The target was a Bacillota protein containing the C-terminal domain of the sporulation initiation factor Spo0A, and the sequence used may be a single domain of it. The binding site covered the end of one helix and the loops that follow. All structures and outcomes here were computed, and none was measured in an assay.

Target sequence: MDRLSGMLLDMGITPDLKGFECIKIGVSMLVAKKTEYTSMTKDLYPDIAKITGTTSSGVERSIRYARKKAIAQDHGEIYETIGVSPYTTNLSNVQFLHCIAYRIIQKEREERS

Starting binder, an 83-residue minibinder: MTKEEFKKRFHDIMILKVKADKLILEAPEKPGLEKKYEKASKEADKRLNELEELVKNEPDMPAKELEAFKKKDYLETKKKILG

Modelled complex:
Amino acid sequence: MDRLSGMLLDMGITPDLKGFECIKIGVSMLVAKKTEYTSMTKDLYPDIAKITGTTSSGVERSIRYARKKAIAQDHGEIYETIGVSPYTTNLSNVQFLHCIAYRIIQKEREERS
Amino acid sequence: MTKEEFKKRFHDIMILKVKADKLILEAPEKPGLEKKYEKASKEADKRLNELEELVKNEPDMPAKELEAFKKKDYLETKKKILG
């Protein structure tokens, strides 16, 4: 199991959620581009939609549902997984994806050193 | 704003937030709860943003102590309401 899939499972985001694939693709793109995306609606979501065969608004809703469900069932796993707490920051889709991407970038750098 | 005023307001917001979380966790079994969740969640988010903005520039607010309080209050409220 790759690191990203493991992180999502640790936060309670399971493969049966439509958002699971959307988040994996979106975070992978952010990691590859060092988070250079500047607009979720003009750039990132359309790219995810093309790969998943859906619409940008469908991508947004799928990610939002997965994120909100993870927050709802959270007992500390989100902080342990990505280093931010949902009670101190209202996490938007943008912030949620970026936090995951930064954590992966950090972990990959630590493993290569 | 005093530390005690912050703690009271934060706790009230966590109750609202966790009650909203209960709705989305129950939504697969009960039609209509997702819309109730969205409304309640937006209200809780709004109140948290407003509270954090009020204390953002408070030089005398003990940030580390408040972070410890927030974590404890959030987790305890989830246990109390969600089990």
């Amino acid at each position: 199991m790759d690191r990203l899939s493991g992180m999502l499972l640790d936060m309670g985001i399971t493969p049966d959620l439509k958002g699971f694939e959307c988040i994996k693709i979106g975070v992978s793109m952010l990691v590859a581009k060092k988070t250079e995306y500047t607009s979720m609606t003009k750039d990132l979501y359309p790219d995810i939609a093309k790969i998943t065969g859906t619409t940008s608004s469908g991508v947004e809703r799928s990610i939002r549902y997965a994120r909100k469900k993870a927050i709802a069932q959270d007992h500390g796993e989100i902080y342990e997984t990505i280093g931010v707490s949902p009670y101190t920051t209202n996490l938007s889709n943008v912030q949620f994806l970026h936090c995951i991407a930064y954590r992966i970038i950090q972990k990959e750098r630590e493993e290569r050193s | 704003m005093t530390k005690e005023e912050f703690k009271k307001r934060f706790h009230d917001i966590m109750i609202l937030k966790v009650k909203a979380d209960k709705l989305i966790l129950e939504a697969p079994e009960k039609p209509g709860l997702e819309k109730k969740y969205e409304k309640a969640s937006k209200e809780a988010d709004k109140r948290l943003n407003e509270l954090e903005e009020l204390v953002k520039n408070e030089p005398d607010m003990p940030a580390k102590e408040l972070e410890a309080f927030k974590k404890k209050d959030y987790l305890e409220t989830k246990k109390k309401i969600l089990g």

On the target, the helix presented R64, Y65, K68, K69, A72 and Q73, while the loops supplied D74, H75 and the stretch from P86 to N90. The binder's first and second helices lay against the target helix, with the second also reaching N90, and its third helix lay mainly against the loops. Each step made one swap in the running best, which was initially the starting binder.

With D to K at position 45, the binder likely ranked below the running best. D45, in the second helix, had rested on the target's N90 and made a backbone hydrogen bond with it. The lysine variant had no reliable placement on the target. Putting a positive charge near the target's K68 may have caused repulsion.

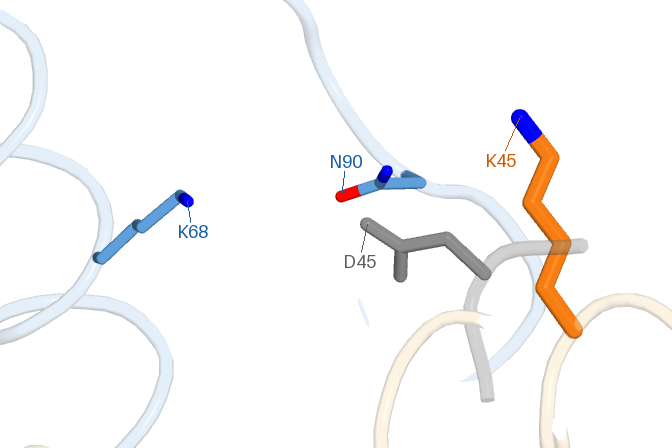
D to K at position 45 beside the target's K68 and N90, with the old side chain in gray, the new one in orange and target residues in blue. Only one of the repeated predictions is pictured each time, with dashes for its possible hydrogen bonds; only those that persist from model to model count as bonds in the text.

In the next step, R to K at position 9 kept predicted binding steady. Neither side chain at this first-helix position held a lasting contact with the target, and the charge was conserved. The binder's I24 slipped off the target's K68 at no evident cost, and the starting binder remained the running best.

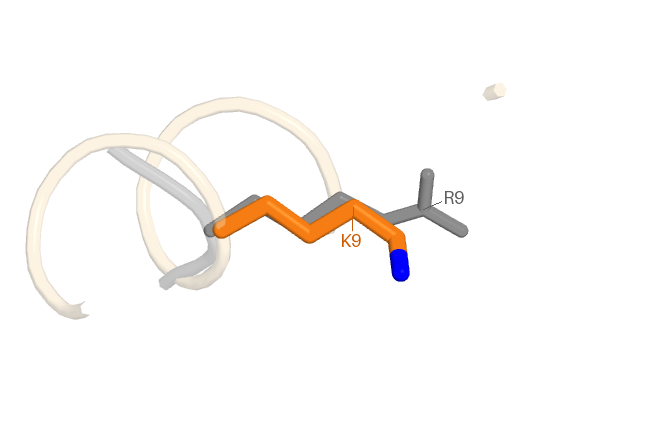
R to K at position 9, with no target residue near enough to draw.

Swapping K to I at position 70 was a loss for predicted binding. K70, in the third helix, had leaned on the target's T88, whereas isoleucine found no stable partner. The backbone hydrogen bond between the binder's D45 and the target's N90 also disappeared. In this pose, the shorter side chain may have lacked the reach to meet the loop.

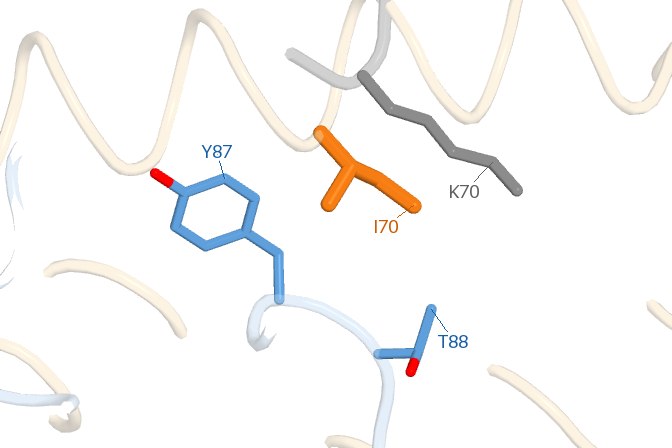
K to I at position 70, with the target's Y87 and T88.

The swap of L to M at position 48 did not appreciably move predicted binding. L48, in the second helix, had only grazed the target's Y87 and N90, and methionine made no lasting contact. The binder's D45 left N90, its K70 left T88, and its K17 came near the target's like-charged K68. These changes do not explain the level result, and the swap was not kept.

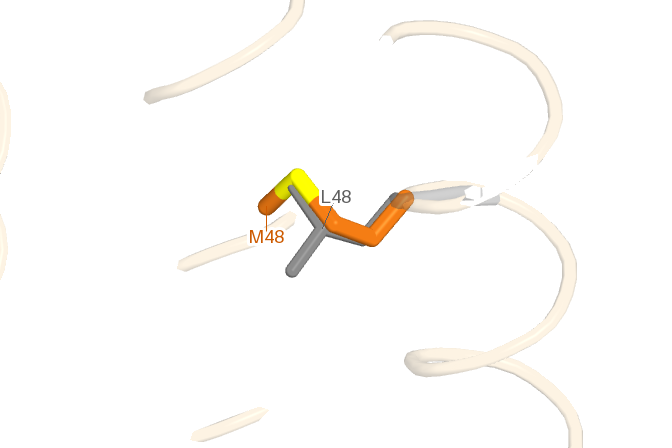
L to M at position 48, with the old binder laid onto the new pose and no target residue in drawing range.

Changing S to H at position 41 rendered the binder less sticky toward the target in the model. S41, in the second helix, had hydrogen bonded to the target's K68. With histidine, the complex could not be placed with confidence, perhaps because the ring was too bulky to sit where serine had met the lysine.

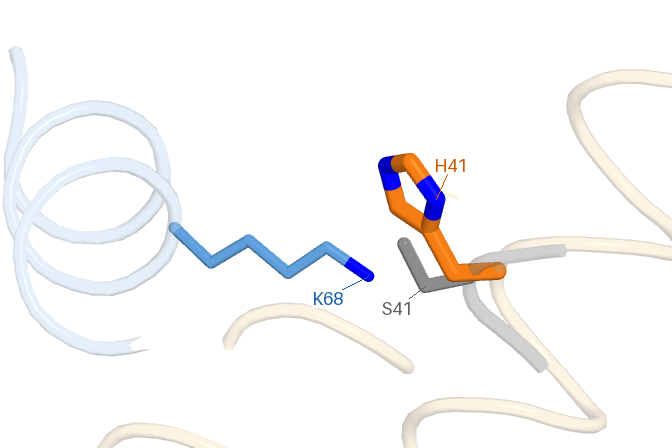
S to H at position 41, with the target's K68.

With D to E at position 21, the binder likely ranked above the running best. Both acids, in the first helix, lay against the target's A72, and the binder's K78 now packed there too. The extra methylene may have allowed a snugger fit around this small residue while preserving the negative charge. E21 was carried forward.

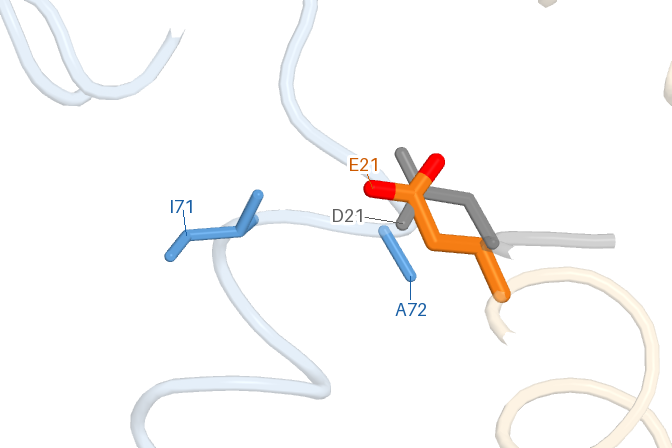
D to E at position 21, with the target's I71 and A72.

Next, Y to P at position 74 sharply lowered predicted binding. The binder's Y74 had packed against the target's Y87, and the proline variant had no dependable pose. Proline removed the aromatic ring and cannot donate the backbone hydrogen bond that a helix needs, so it probably both emptied the contact and distorted the third helix.

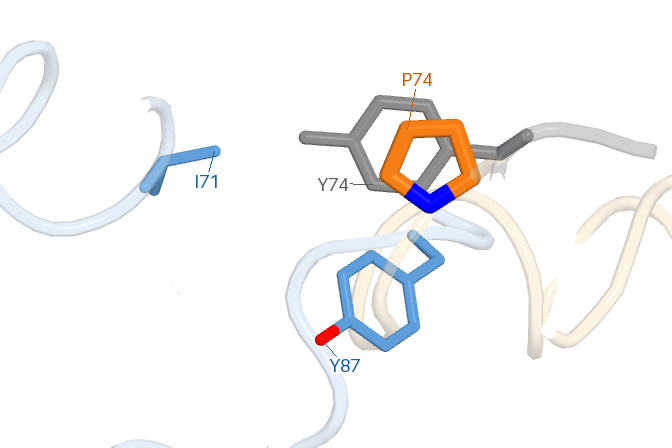
Y to P at position 74, with the variant laid onto the earlier pose beside the target's I71 and Y87.

Swapping K to W at position 78 was a large loss for modelled binding. K78, in the third helix, had touched the target's A72 and hydrogen bonded to the backbone of I71, A72 and D74. No convincing placement emerged with tryptophan. Lysine's charged tip suits the exposed carbonyls at the end of a helix, an arrangement that a broad, neutral ring presumably could not reproduce.

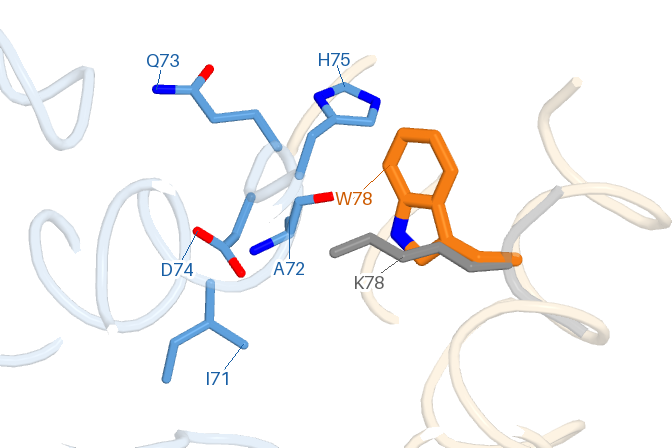
K to W at position 78, with the variant laid onto the earlier pose beside target residues I71 to H75.

The swap of E to M at position 34 impaired predicted binding. E34, in the second helix, had lain against the target's Y65. Methionine did not hold that contact, and the binder took a different pose. The acid may have helped orient the binder on this basic face, though the rearrangement made the cause hard to pin down.

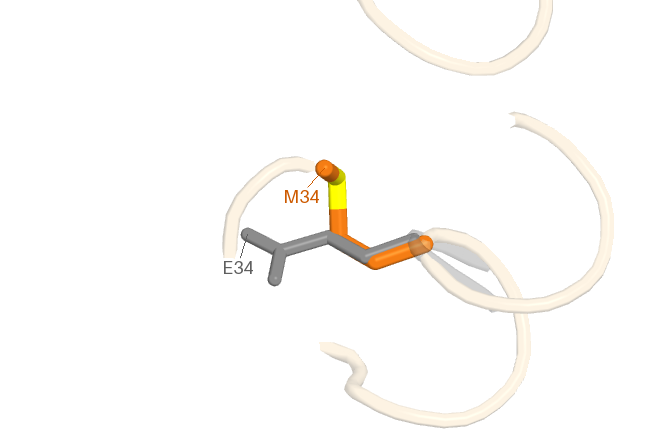
E to M at position 34, with the old binder laid onto the new pose and no target residue close by.

Changing E to M at position 21 left the binder less sticky in the prediction. Methionine still touched the target's A72. Elsewhere, the binder's K17 gained a hydrogen bond to the target's N90 and its E38 a salt bridge with R64, while its E34 left Y65 and its L75 left Y87. Covering A72 was apparently not enough, suggesting that the negative charge also mattered.

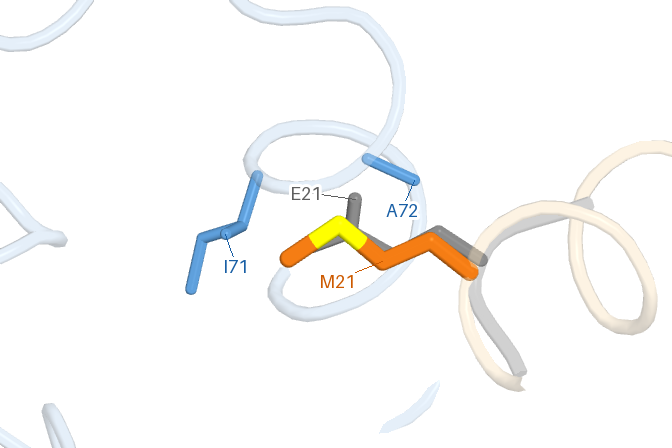
E to M at position 21, with the target's I71 and A72.

With I to R at position 24, the binder likely ranked below the running best. I24, in the first helix, had nestled against the target's Y65, K68 and K69. Arginine made no lasting contact, and the pose changed. Isoleucine could pack on the ring and the lysines' hydrocarbon stems, whereas arginine was probably repelled by their charged tips.

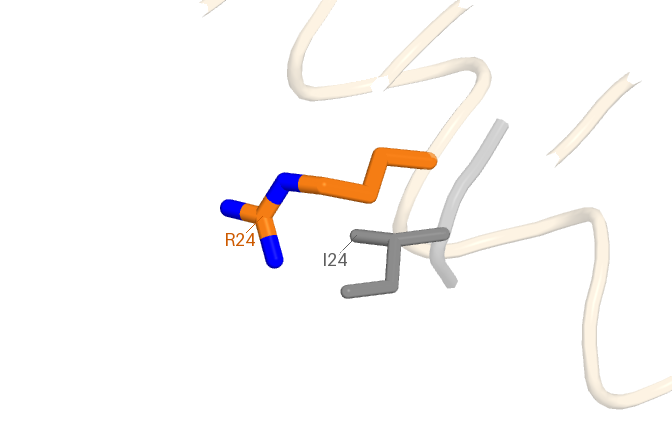
I to R at position 24, with the old binder laid onto the new pose and no target residue near enough to show.

Here E to R at position 21 steeply lowered computed binding. E21 had rested on the target's A72, and the arginine variant could not be reliably placed. Across the side chains tried here, the acids fared best, with glutamate ahead, and the positive one fared worst. That trend would fit the nearby K68 and K69 of the target, although E21 made no salt bridge to either.

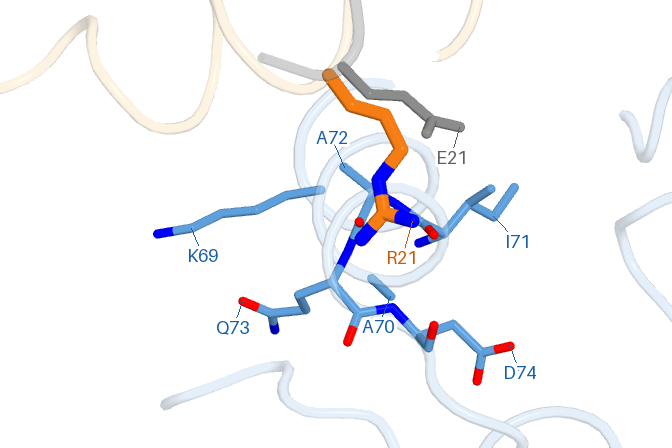
E to R at position 21, with the variant laid onto the earlier pose beside target residues K69 to D74.

Swapping I to L at position 24 was a loss for predicted binding. Leucine met the same target residues as isoleucine, Y65, K68 and K69, so the contacts did not explain the drop. Together with the arginine result, it hinted that the position needed isoleucine's particular shape as well as its nonpolar character.

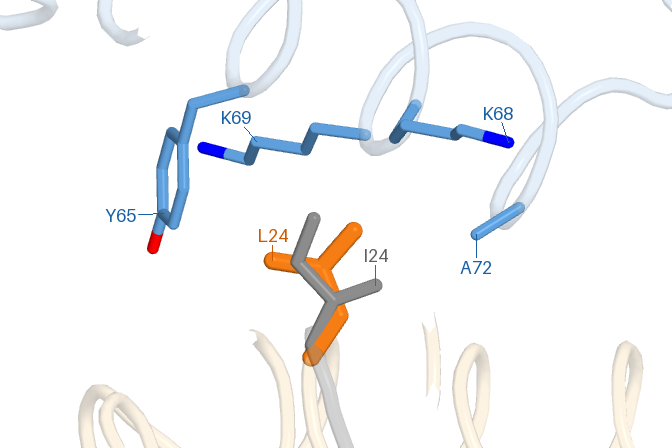
I to L at position 24, with the target's Y65, K68, K69 and A72.

The swap of D to E at position 45 severely impaired predicted binding. In the running best, D45 formed a salt bridge with the target's K68, but the glutamate variant had no trustworthy pose. Since both lysine and glutamate fared worse here, charge alone could not be the explanation. Aspartate's short reach probably mattered as well.

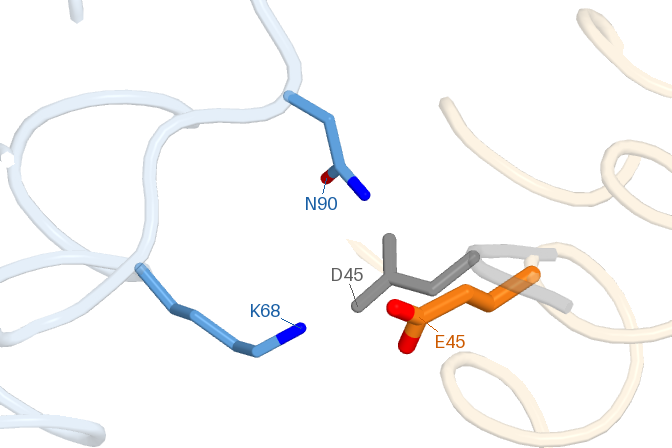
D to E at position 45, with the target's K68 and N90.

Changing S to D at position 41 made the binder stickier in the model. Where serine had hydrogen bonded to the target's K68, aspartate packed against it and formed a salt bridge. The binder's L48 also met the target's T89, while its K78 lost the hydrogen bond to the D74 backbone. Unlike histidine, aspartate offered a compact negative partner for the lysine, which plausibly explained the gain. D41 joined E21 in the running best.

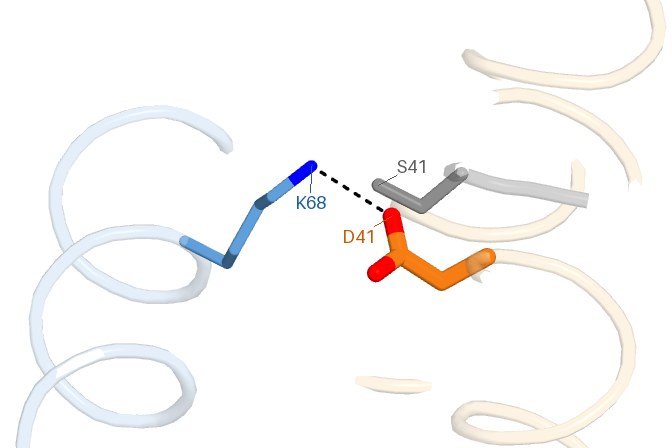
S to D at position 41, with the target's K68.

With P to I at position 28, the binder likely ranked far above the running best. P28, in the loop after the first helix, had only brushed the target's K69, whereas isoleucine packed on both Y65 and K69. The pose shifted, moving the binder's I24 from Y65 and K68 to A72. Its E29 reached Y65, its M14 reached Y87, and its K17 drew away from the like-charged K68. Better nonpolar coverage and a backbone freed from proline may both have helped. I28 was carried forward.

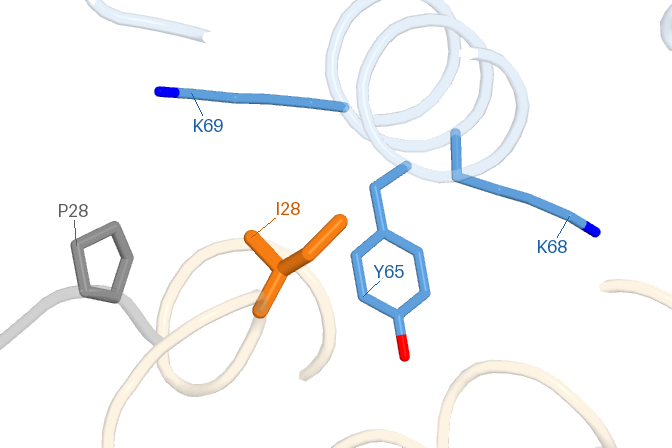
P to I at position 28, with the old binder laid onto the new pose beside the target's Y65, K68 and K69.

Here F to L at position 10 greatly lowered predicted binding. F10, in the first helix, had packed on the target's T88, and leucine did not maintain the contact. The pose shifted again: the binder's M14 left Y87, its I28 left Y65, its I24 returned from A72 to Y65 and K68, and its K17 approached K68. The larger ring seemed to support the arrangement that had come with I28.

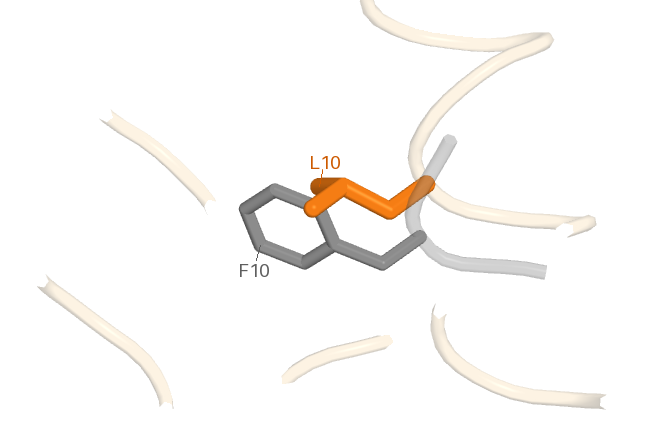
F to L at position 10, with the old binder laid onto the new pose and no target residue within drawing distance.

Swapping K to V at position 70 was a non-event for predicted binding. K70 now rested on the target's Y87, and valine did the same, although the binder's M14 left Y87 and its E52 lost its hold on T89 and N90. Isoleucine had been tried in an earlier pose, so the difference may reflect whether a short side chain could reach the loop. K70 was retained.

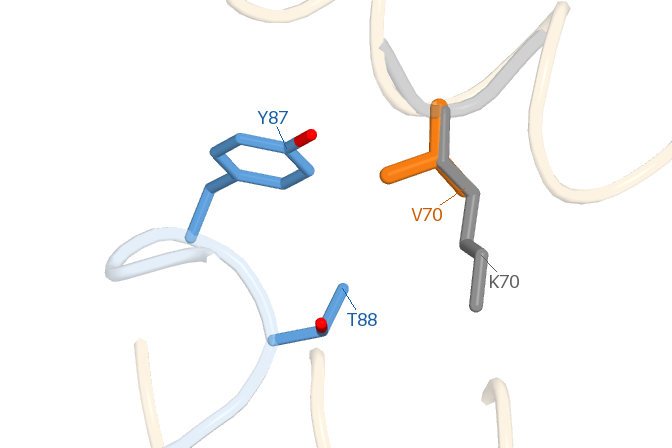
K to V at position 70, with the target's Y87 and T88.

The overall best design combined D to E at position 21, S to D at position 41 and P to I at position 28. It was predicted to bind far better than the starting binder, with a confidently modelled interface.

Final sequence: MTKEEFKKRFHDIMILKVKAEKLILEAIEKPGLEKKYEKADKEADKRLNELEELVKNEPDMPAKELEAFKKKDYLETKKKILG

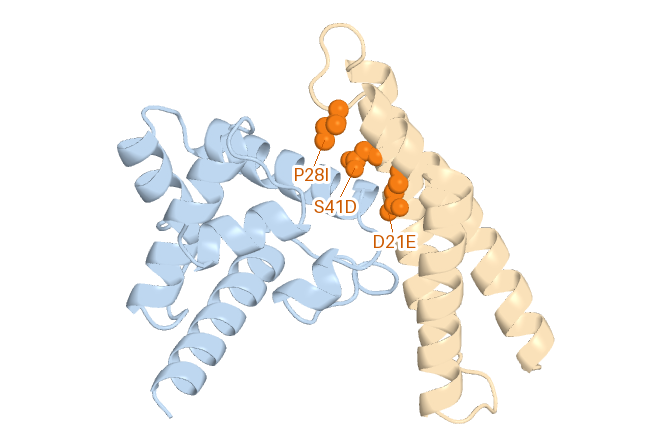
The whole final complex, with the target in pale blue, the binder in pale orange and the side chains that differ from the start as orange spheres.

Along the target's helix, the predictions favored short acids at binder positions 41 and 45 to pair with K68, and isoleucine at 28 to cover Y65 and K69. They preferred glutamate at 21 and isoleucine at 24, both ending up on A72, and glutamate over methionine at 34. At the helix end, they favored lysine at 78 to engage the target's backbone. On the loop, they favored aromatic rings at binder positions 10 and 74, against the target's T88 and Y87 respectively, while position 70 accepted lysine or valine in the final pose.

The predictions argued against positive charge at binder positions 21, 24 and 45, bulky rings at 41 and 78, and proline at 74. Even conservative swaps at 10, 24 and 45 lowered modelled binding, so side-chain shape and length appeared to matter alongside charge.